# Edits to a nanobody against an Auxiliary Activity family 9 protein

The target is an Auxiliary Activity family 9 catalytic domain-containing protein from Leotiomycetes.

Target sequence: MLSIITLAGIISAVAAHGTVSGIVADGIYYIGYNPSMQYITPNPATVGWKTPKDLDNGFIAPAAYANADIICHVGAGNAQAAAPIKAGGKVNLQWTPWPTTHKGPVLDYLANCNGPCETADKSKLKWFKIGESALIDPKKMTNGYWATDQLIANNNTWTITIPTSIATGNYVLRHEIIGLHAAGQANGAQNYPQCFNLAVKSSGTENPDGVLATTFYKATDPGIKFDLYSAFTSYTIPGPPLYASAITVSQTAPPKPTASATGVYTVF

Starting nanobody, numbered sequentially rather than by an antibody scheme: QLQLVESGGGLVQAGGSLRLSCTASGSSILMGWFRQGPGKEREFVAVINGSSGIAYYVDSVKGRFTISRDNAKNTLYLQMNSLKSEDTAVYYCAAALNLGDEMKYWGKGTRVTVSS

This is the structural model for those sequences.
């Protein structure tokens, strides 16, 4: 019987890539985008942005940082549903099994759609960073203990908290791992961004300043061109500075969702 | 002009196994399997990226079906295990030249019948 075990025998090659399969927002599970959904009629609406060309669960390389593909991944189209969430609420991002060799930072950004996210122009979205974690302990593991190691230890998941300070609105969450395992070489860093629509209800009033995602990174940044196999003791986290009112979350076991949903159209 | 020829269909009892093959006349990056059951519209089954070997499956076949590819022979396979009566369909091989393209090349299909 040729089985899943035969494909499991090439897991190390397949495990070189990854994607967010779903999110838990305020205790409710929402399926993310899967590129094979492009072949399902009718195409499922999900809270995750559509990436039909990402049929390898792949990445964006530094040479493409000025390209729109850095925003929400290769060829991304807007998600057609949103996950309702309260400011101060938690989002747990659930990854396919992440390779232990793909050490690096985990970065999270929000952008206000200033209207419906399902029709927003991704090239005009202005992002503010709400989470960053990278090198946790340079001596704990071979090549350091990183945010990605913590993600793996929590069943391939990561949790963020929506800032309480931001105004009610429709936002896109950009969740990203940067794999540094080949980042010592030119064009070797591997960016894995995924985007999700959130409908945020809040008592806050801030509309934070943001920047275009095509300006987040330069190929020469010390956190992008980085030799993971050197004797490093520190790491410069790439991208814009953390939003002053961002909420730091201690990573723990993933939540057990109480229900599943497909999301709603943008409410604000 | 890419041509696709399926083989390996037949009659099998529920719980049984069958292996489909699809030979392509040239190379393509993306190949997959679709099926059309009696009185139903054609539906997606599985797709494989020939460069990376990464595969995707419709939920109803996950854990039972395995898509694979021999790039040297331009041949696509579908190993179907633990077959169910609802797997009865004409199975079509399909291909696209590049990732994210529509499936433009189709075989004529091979019939699979799963008896209870």
């Amino acid at each position: 019987m040729l089985s899943i075990i035969t494909l499991a025998g090439i897991i190390s090659a397949v495990a070189a890539h990854g994607t967010v399969s779903g999110i838990v927002a305020d205790g409710i599970y929402y399926i993310g985008y899967n590129p094979s959904m492009q072949y399902i009629t009718p195409n499922p609406a999900t809270v995750g942005w559509k990436t039909p060309k990402d049929l390898d669960n792949g990445f964006i390389a530094p040479a493409a940082y000025a390209n729109a593909d850095i925003i929400c991944h290769v060829g991304a189209g807007n998600a057609q549903a949103a996950a309702p969430i309260k400011a101060g609420g938690k989002v747990n991002l659930q990854w396919t099994p992440w390779p232990t060799t793909h050490k690096g930072p985990v970065l999270d950004y929000l952008a206000n759609c200033n209207g419906p996210c399902e029709t927003a122009d991704k090239s005009k979205l202005k992002w503010f960073k709400i989470g960053e974690s990278a090198l946790i302990d340079p001596k704990k593991m071979t090549n350091g203990y990183w945010a990605t190691d913590q993600l793996i230890a929590n069943n391939n998941t990561w949790t963020i908290t929506i800032p309480t300070s931001i105004a009610t609105g429709n936002y896109v969450l950009r969740h990203e791992i940067i794999g540094l395992h080949a980042a010592g070489q030119a064009n070797g860093a591997q960016n894995y961004p995924q985007c999700f629509n959130l409908a945020v209800k809040s008592s806050g009033t801030e509309n934070p300043d943001g920047v275009l995602a095509t300006t987040f990174y330069k190929a020469t940044d010390p956190g992008i061109k980085f030799d993971l196999y050197s004797a490093f003791t520190s790491y410069t986290i790439p991208g814009p500075p953390l939003y002053a009112s961002a909420i730091t979350v201690s990573q723990t076991a993933p939540p057990k969702p109480t229900a599943s949903a497909t999301g709603v159209y943008t409410v604000f | 002009q890419l041509q696709l020829v399926e083989s390996g269909g037949g009659l099998v009892q529920a719980g049984g196994s069958l292996r489909l093959s699809c030979t392509a006349s040239g190379s393509s990056i993306l190949m997959g399997w679709f099926r059309q059951g009696p009185g139903k519209e054609r539906e997606f089954v599985a797709v494989i990226n020939g460069s990376s070997g990464i595969a995707y499956y419709v939920d109803s076949v996950k854990g039972r079906f395995t898509i694979s590819r021999d790039n040297a022979k331009n041949t696509l396979y579908l190993q179907m295990n633990s077959l169910k009566s609802e797997d009865t369909a004409v199975y079509y091989c399909a291909a696209a030249l590049n990732l994210g393209d529509e499936m433009k090349y189709w075989g004529k299909g091979t019939r699979v019948t799963v008896s209870s």

Every effect described here rests on a model's assessment of a predicted interface, so both structures and outcomes are computed rather than measured.

## Trial 1: L99I

Binder L99, in the CDR3 loop, rests against target L55. What happens when it becomes its isomer, isoleucine?

Prediction: The variant is expected to be a weaker binder, and the starting design remains the parent. The model cannot place it reliably, so contacts offer no explanation. Branching nearer the backbone may suit this loop poorly.

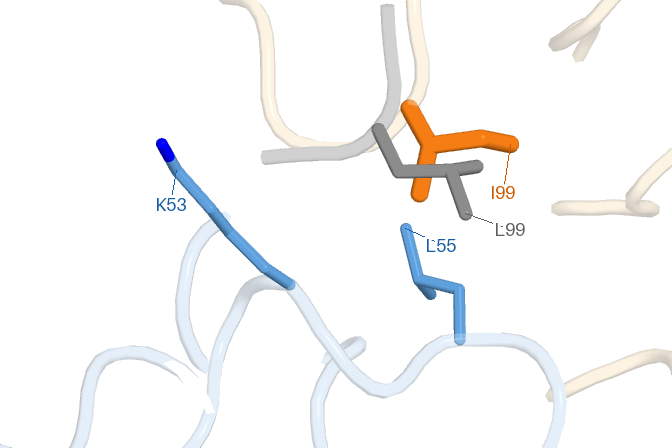
L99I near target K53 and L55, with the old side chain in gray, the new one in orange and target residues in blue. Each close-up shows one of several predicted models, with close polar atoms joined by dashes; the text goes by what most predictions agree on, which may be fewer bonds.

## Trial 2: D101L

Binder D101, also in CDR3, only grazes target Y39. How does trading its charge for a hydrophobic leucine affect the design?

Prediction: The edit is predicted to be harmless but no improvement, and it is not kept. L101 meets target Q38, P52 and K53, and its backbone hydrogen-bonds to Y39. However, the binder shifts: its Y56 loses a hydrogen bond to the target's D54 backbone, and its L99 leaves target L55. Gains and losses plausibly cancel.

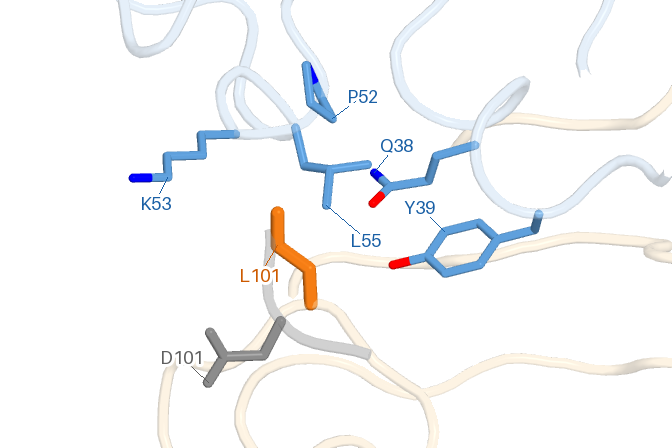
D101L with target Q38, Y39, P52, K53 and L55.

## Trial 3: M103W

In CDR3, binder M103 lies against Y39, a helical residue of the target. What does tryptophan do in its place?

Prediction: This design is expected to be a far weaker binder and is dropped. No dependable pose emerges to show why, though the rigid double ring may not fit where flexible methionine does.

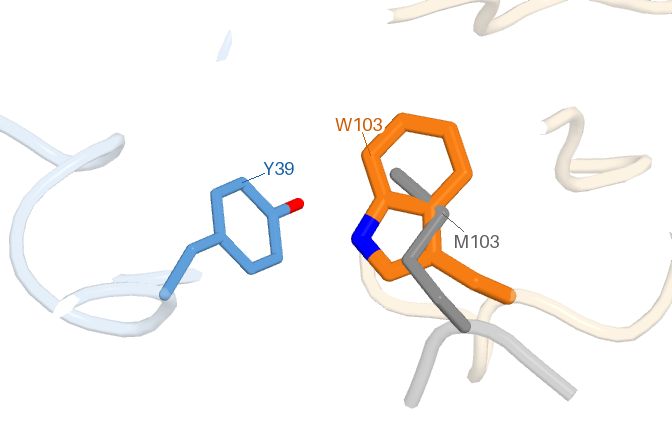
M103W beside target Y39.

## Trial 4: L99W

The parent still has L99 against target L55. How does the much larger tryptophan fare here?

Prediction: The edit is predicted to be harmful, so leucine stays. The binding geometry is too uncertain to interpret. Bulk could contribute, but the isoleucine result suggests that shape matters too.

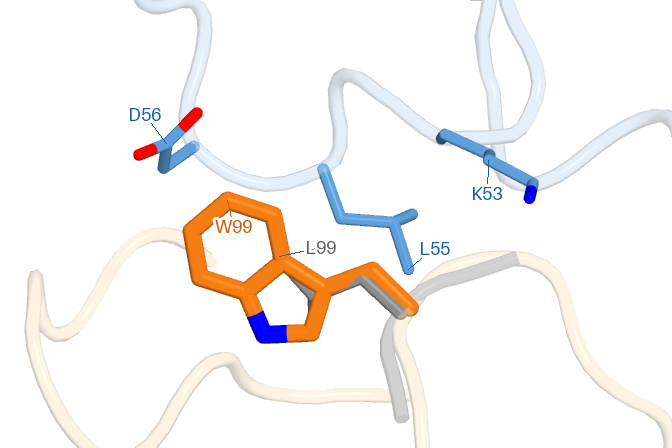
L99W with target K53, L55 and D56.

## Trial 5: L99F

Phenylalanine offers a single flat ring. What follows when it replaces binder L99 next to target L55?

Prediction: A weaker binder is expected, and the parent is unchanged. F99 leans on target K53 instead of L55. Taken together, the edits here suggest that leucine's particular shape fits against L55 in a way that hydrophobicity alone does not ensure.

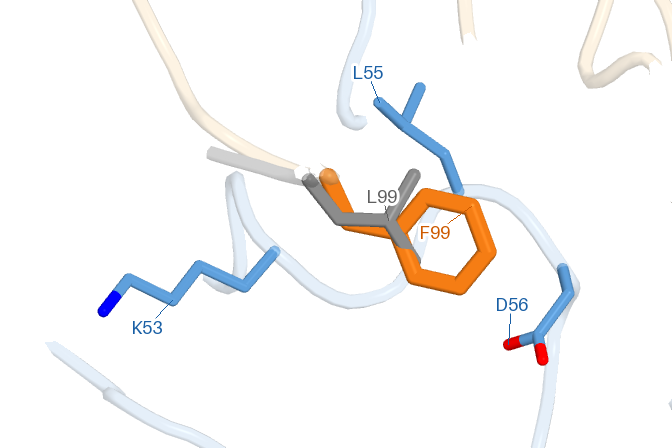
L99F near target K53, L55 and D56.

## Trial 6: N49A

Binder N49, in CDR2, makes only glancing contact with target L55 and D56. What is the effect of trimming it to alanine?

Prediction: The edit is predicted to be helpful, and this design becomes the parent. A49 itself still only brushes those residues, but the binder settles differently. Its I54 gains contact with target N57 and its L99 with target D56, while its Y56 loses the hydrogen bond to the target's D54 backbone. Removing the polar amide probably lets neighboring side chains fit the target loop more closely.

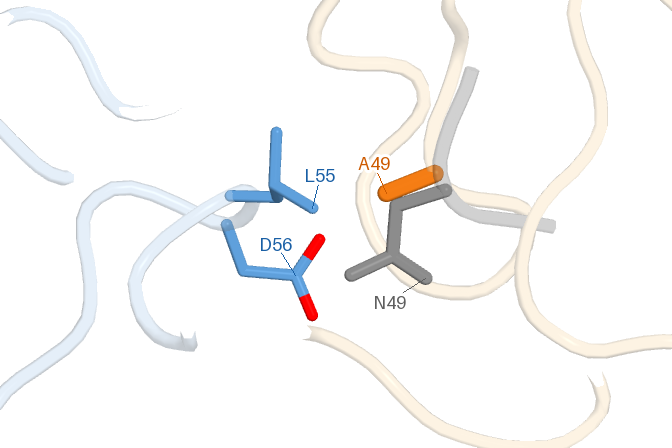
N49A beside target L55 and D56.

## Trial 7: L30W

Binder L30, in CDR1, touches target L55. How does the design respond to tryptophan at this position?

Prediction: It is expected to be a weaker binder, so the edit is discarded. W30 keeps the L55 contact and both touches and hydrogen-bonds to target Y39, but binder L99 loses target D56. The large ring may disturb the surrounding fit by more than its new contacts repay.

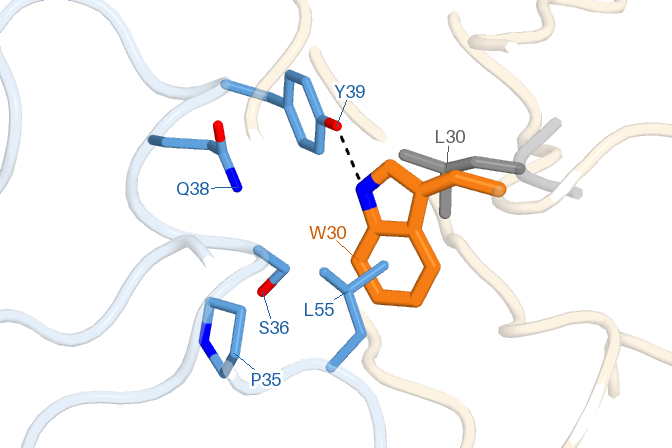
L30W with target P35, S36, Q38, Y39 and L55.

## Trial 8: I29K

Binder I29, in CDR1, has no consistent contact with the target. What comes of placing a positively charged lysine there?

Prediction: A stronger binder is expected, and I29K joins N49A in the parent. K29 has no consistent partner either, so contacts do not explain the gain. Lysine might favor a useful loop conformation or complement the target's acidic residues from a distance.

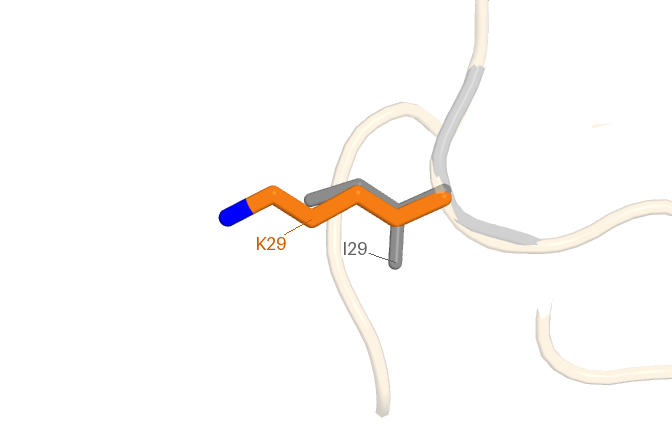
I29K, with the old binder laid onto the new pose and no target residue close enough to draw.

## Trial 9: L30V

Binder L30 still sits against target L55. What happens when it is shortened to valine?

Prediction: This edit is predicted to be helpful, making the parent I29K+L30V+N49A. V30 retains the L55 contact, and binder L99 now reaches target K53 as well. Since tryptophan at position 30 costs L99 a contact and valine adds one, a compact side chain probably leaves CDR3 more room to settle.

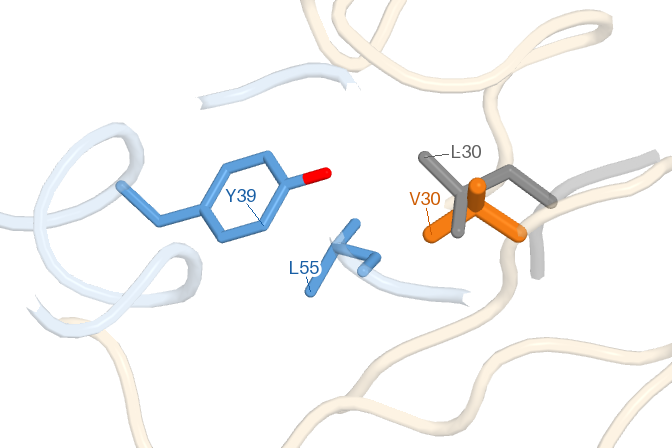
L30V near target Y39 and L55.

## Trial 10: M103L

Binder M103 continues to contact target Y39. How does leucine, similar in size but branched, compare?

Prediction: The swap is predicted to be harmless, with no clear gain, and the parent keeps methionine. L103 also lies against Y39, apparently supplying an equivalent nonpolar surface.

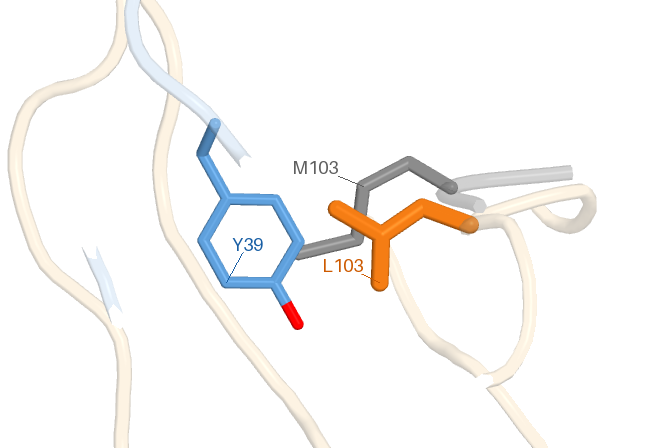
M103L beside target Y39.

## Trial 11: M103I

Isoleucine branches closer to the backbone than leucine. What if it replaces binder M103 against target Y39?

Prediction: Binding is expected to stay about the same, so the parent stands. I103 preserves the Y39 contact. This position seems to accept medium-sized hydrophobic side chains of different shapes, though not the bulk of tryptophan.

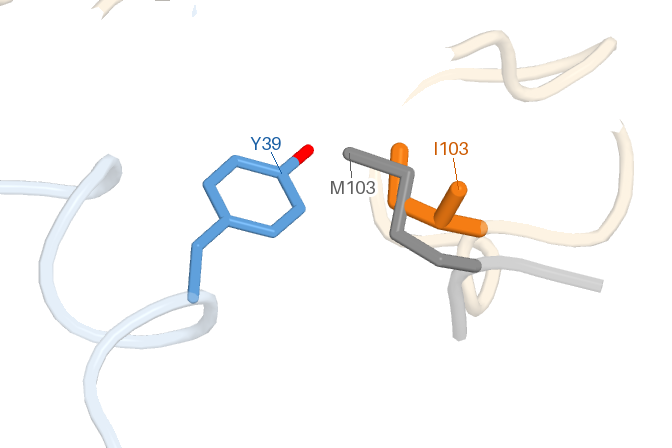
M103I next to target Y39.

## Trial 12: G53M

Binder G53, in CDR2, has no side chain and no regular partner on the target. What does methionine change?

Prediction: The edit is predicted to be neutral and is not carried forward. M53 finds no lasting contact, which suggests that the added hydrophobic surface lies outside the interface.

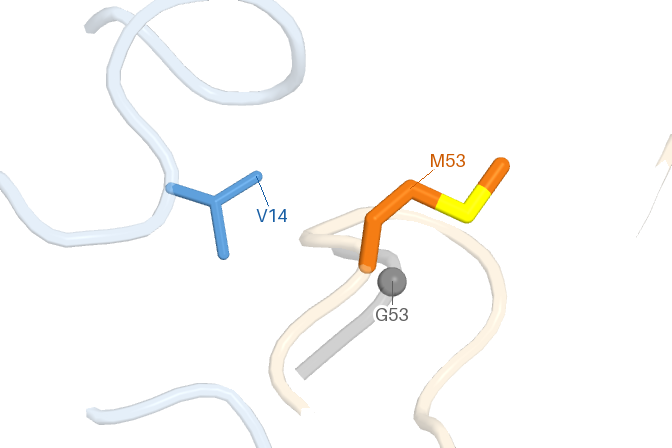
G53M with target V14.

## Trial 13: Y56Q

At the end of CDR2, binder Y56 touches target N34, P35, S36 and L55, and in the current parent it hydrogen-bonds to the L55 backbone. How does glutamine perform there?

Prediction: The variant is expected to be a weaker binder, and tyrosine stays. Q56 hydrogen-bonds to target N34 and touches S36, but gives up P35 and L55. Although binder V47 gains contact with target L55, binder S51 and S52 lose their hydrogen bonds to target D56. The aromatic ring likely bridges the target's helix and loop, holding CDR2 in position for those bonds.

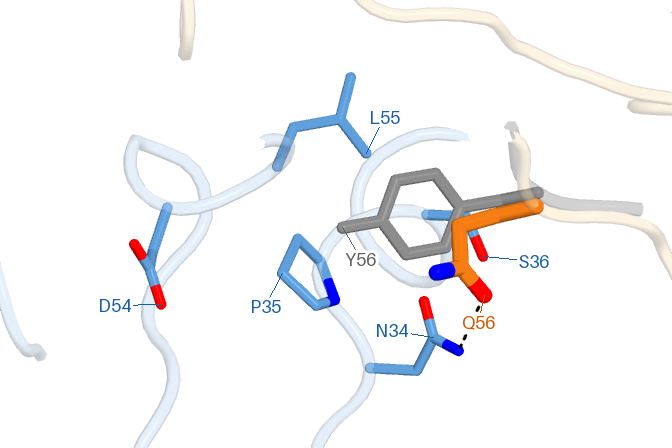
Y56Q among target N34, P35, S36, D54 and L55.

## Trial 14: V47Y

Binder V47, on the strand leading into CDR2, contacts target Y39. What results from enlarging it to tyrosine?

Prediction: The edit is predicted to be harmful and is left out. Y47 reaches target P35, S36, Y39 and L55 and hydrogen-bonds to the L55 backbone. The binder moves, bringing its Y56 against target N57. In exchange, binder S51 loses its hydrogen bond to target D56, S52 its packing against D56, and I54 its contact with N57. The ring probably levers CDR2 away from its earlier fit.

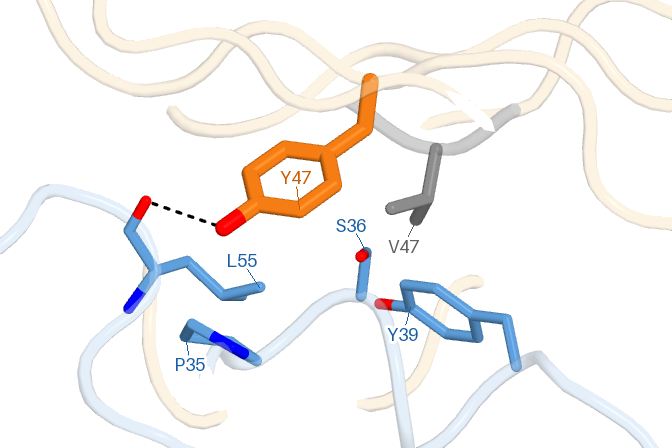
V47Y with target P35, S36, Y39 and L55.

## The resulting design: I29K+L30V+N49A

The best design overall carries I29K+L30V+N49A. It is expected to be a far stronger binder than the start, and its interface is modelled with confidence.

Final sequence: QLQLVESGGGLVQAGGSLRLSCTASGSSKVMGWFRQGPGKEREFVAVIAGSSGIAYYVDSVKGRFTISRDNAKNTLYLQMNSLKSEDTAVYYCAAALNLGDEMKYWGKGTRVTVSS

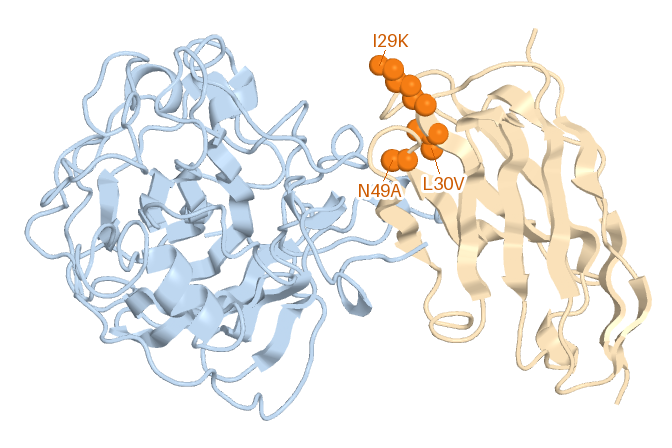
The whole final complex, with the target in pale blue, the binder in pale orange and the side chains changed by I29K+L30V+N49A as orange spheres.

## What this target wants from a binder

The predictions favor hydrophobic cover for target Y39 and L55. Binder F34, F44, V47 and M103 gather around Y39, while V30, A49, Y56 and L99 meet L55. Beside this patch, binder S51 and S52 hydrogen-bond to target D56, and binder I54 lies against D56 and N57.

Among the side chains tried, the predictions prefer tyrosine at binder position 56, leucine at 99, valine at 30 and 47, and alanine at 49. Methionine, leucine and isoleucine serve about equally at 103. Lysine is favored at 29, although it makes no lasting contact.

They disfavor large rings at 30, 47, 99 and 103, isoleucine at 99, and glutamine in place of Y56. Extra contacts at an edited residue bring no predicted benefit in these trials when they cost the binder part of its hold on the target loop from K53 to N57.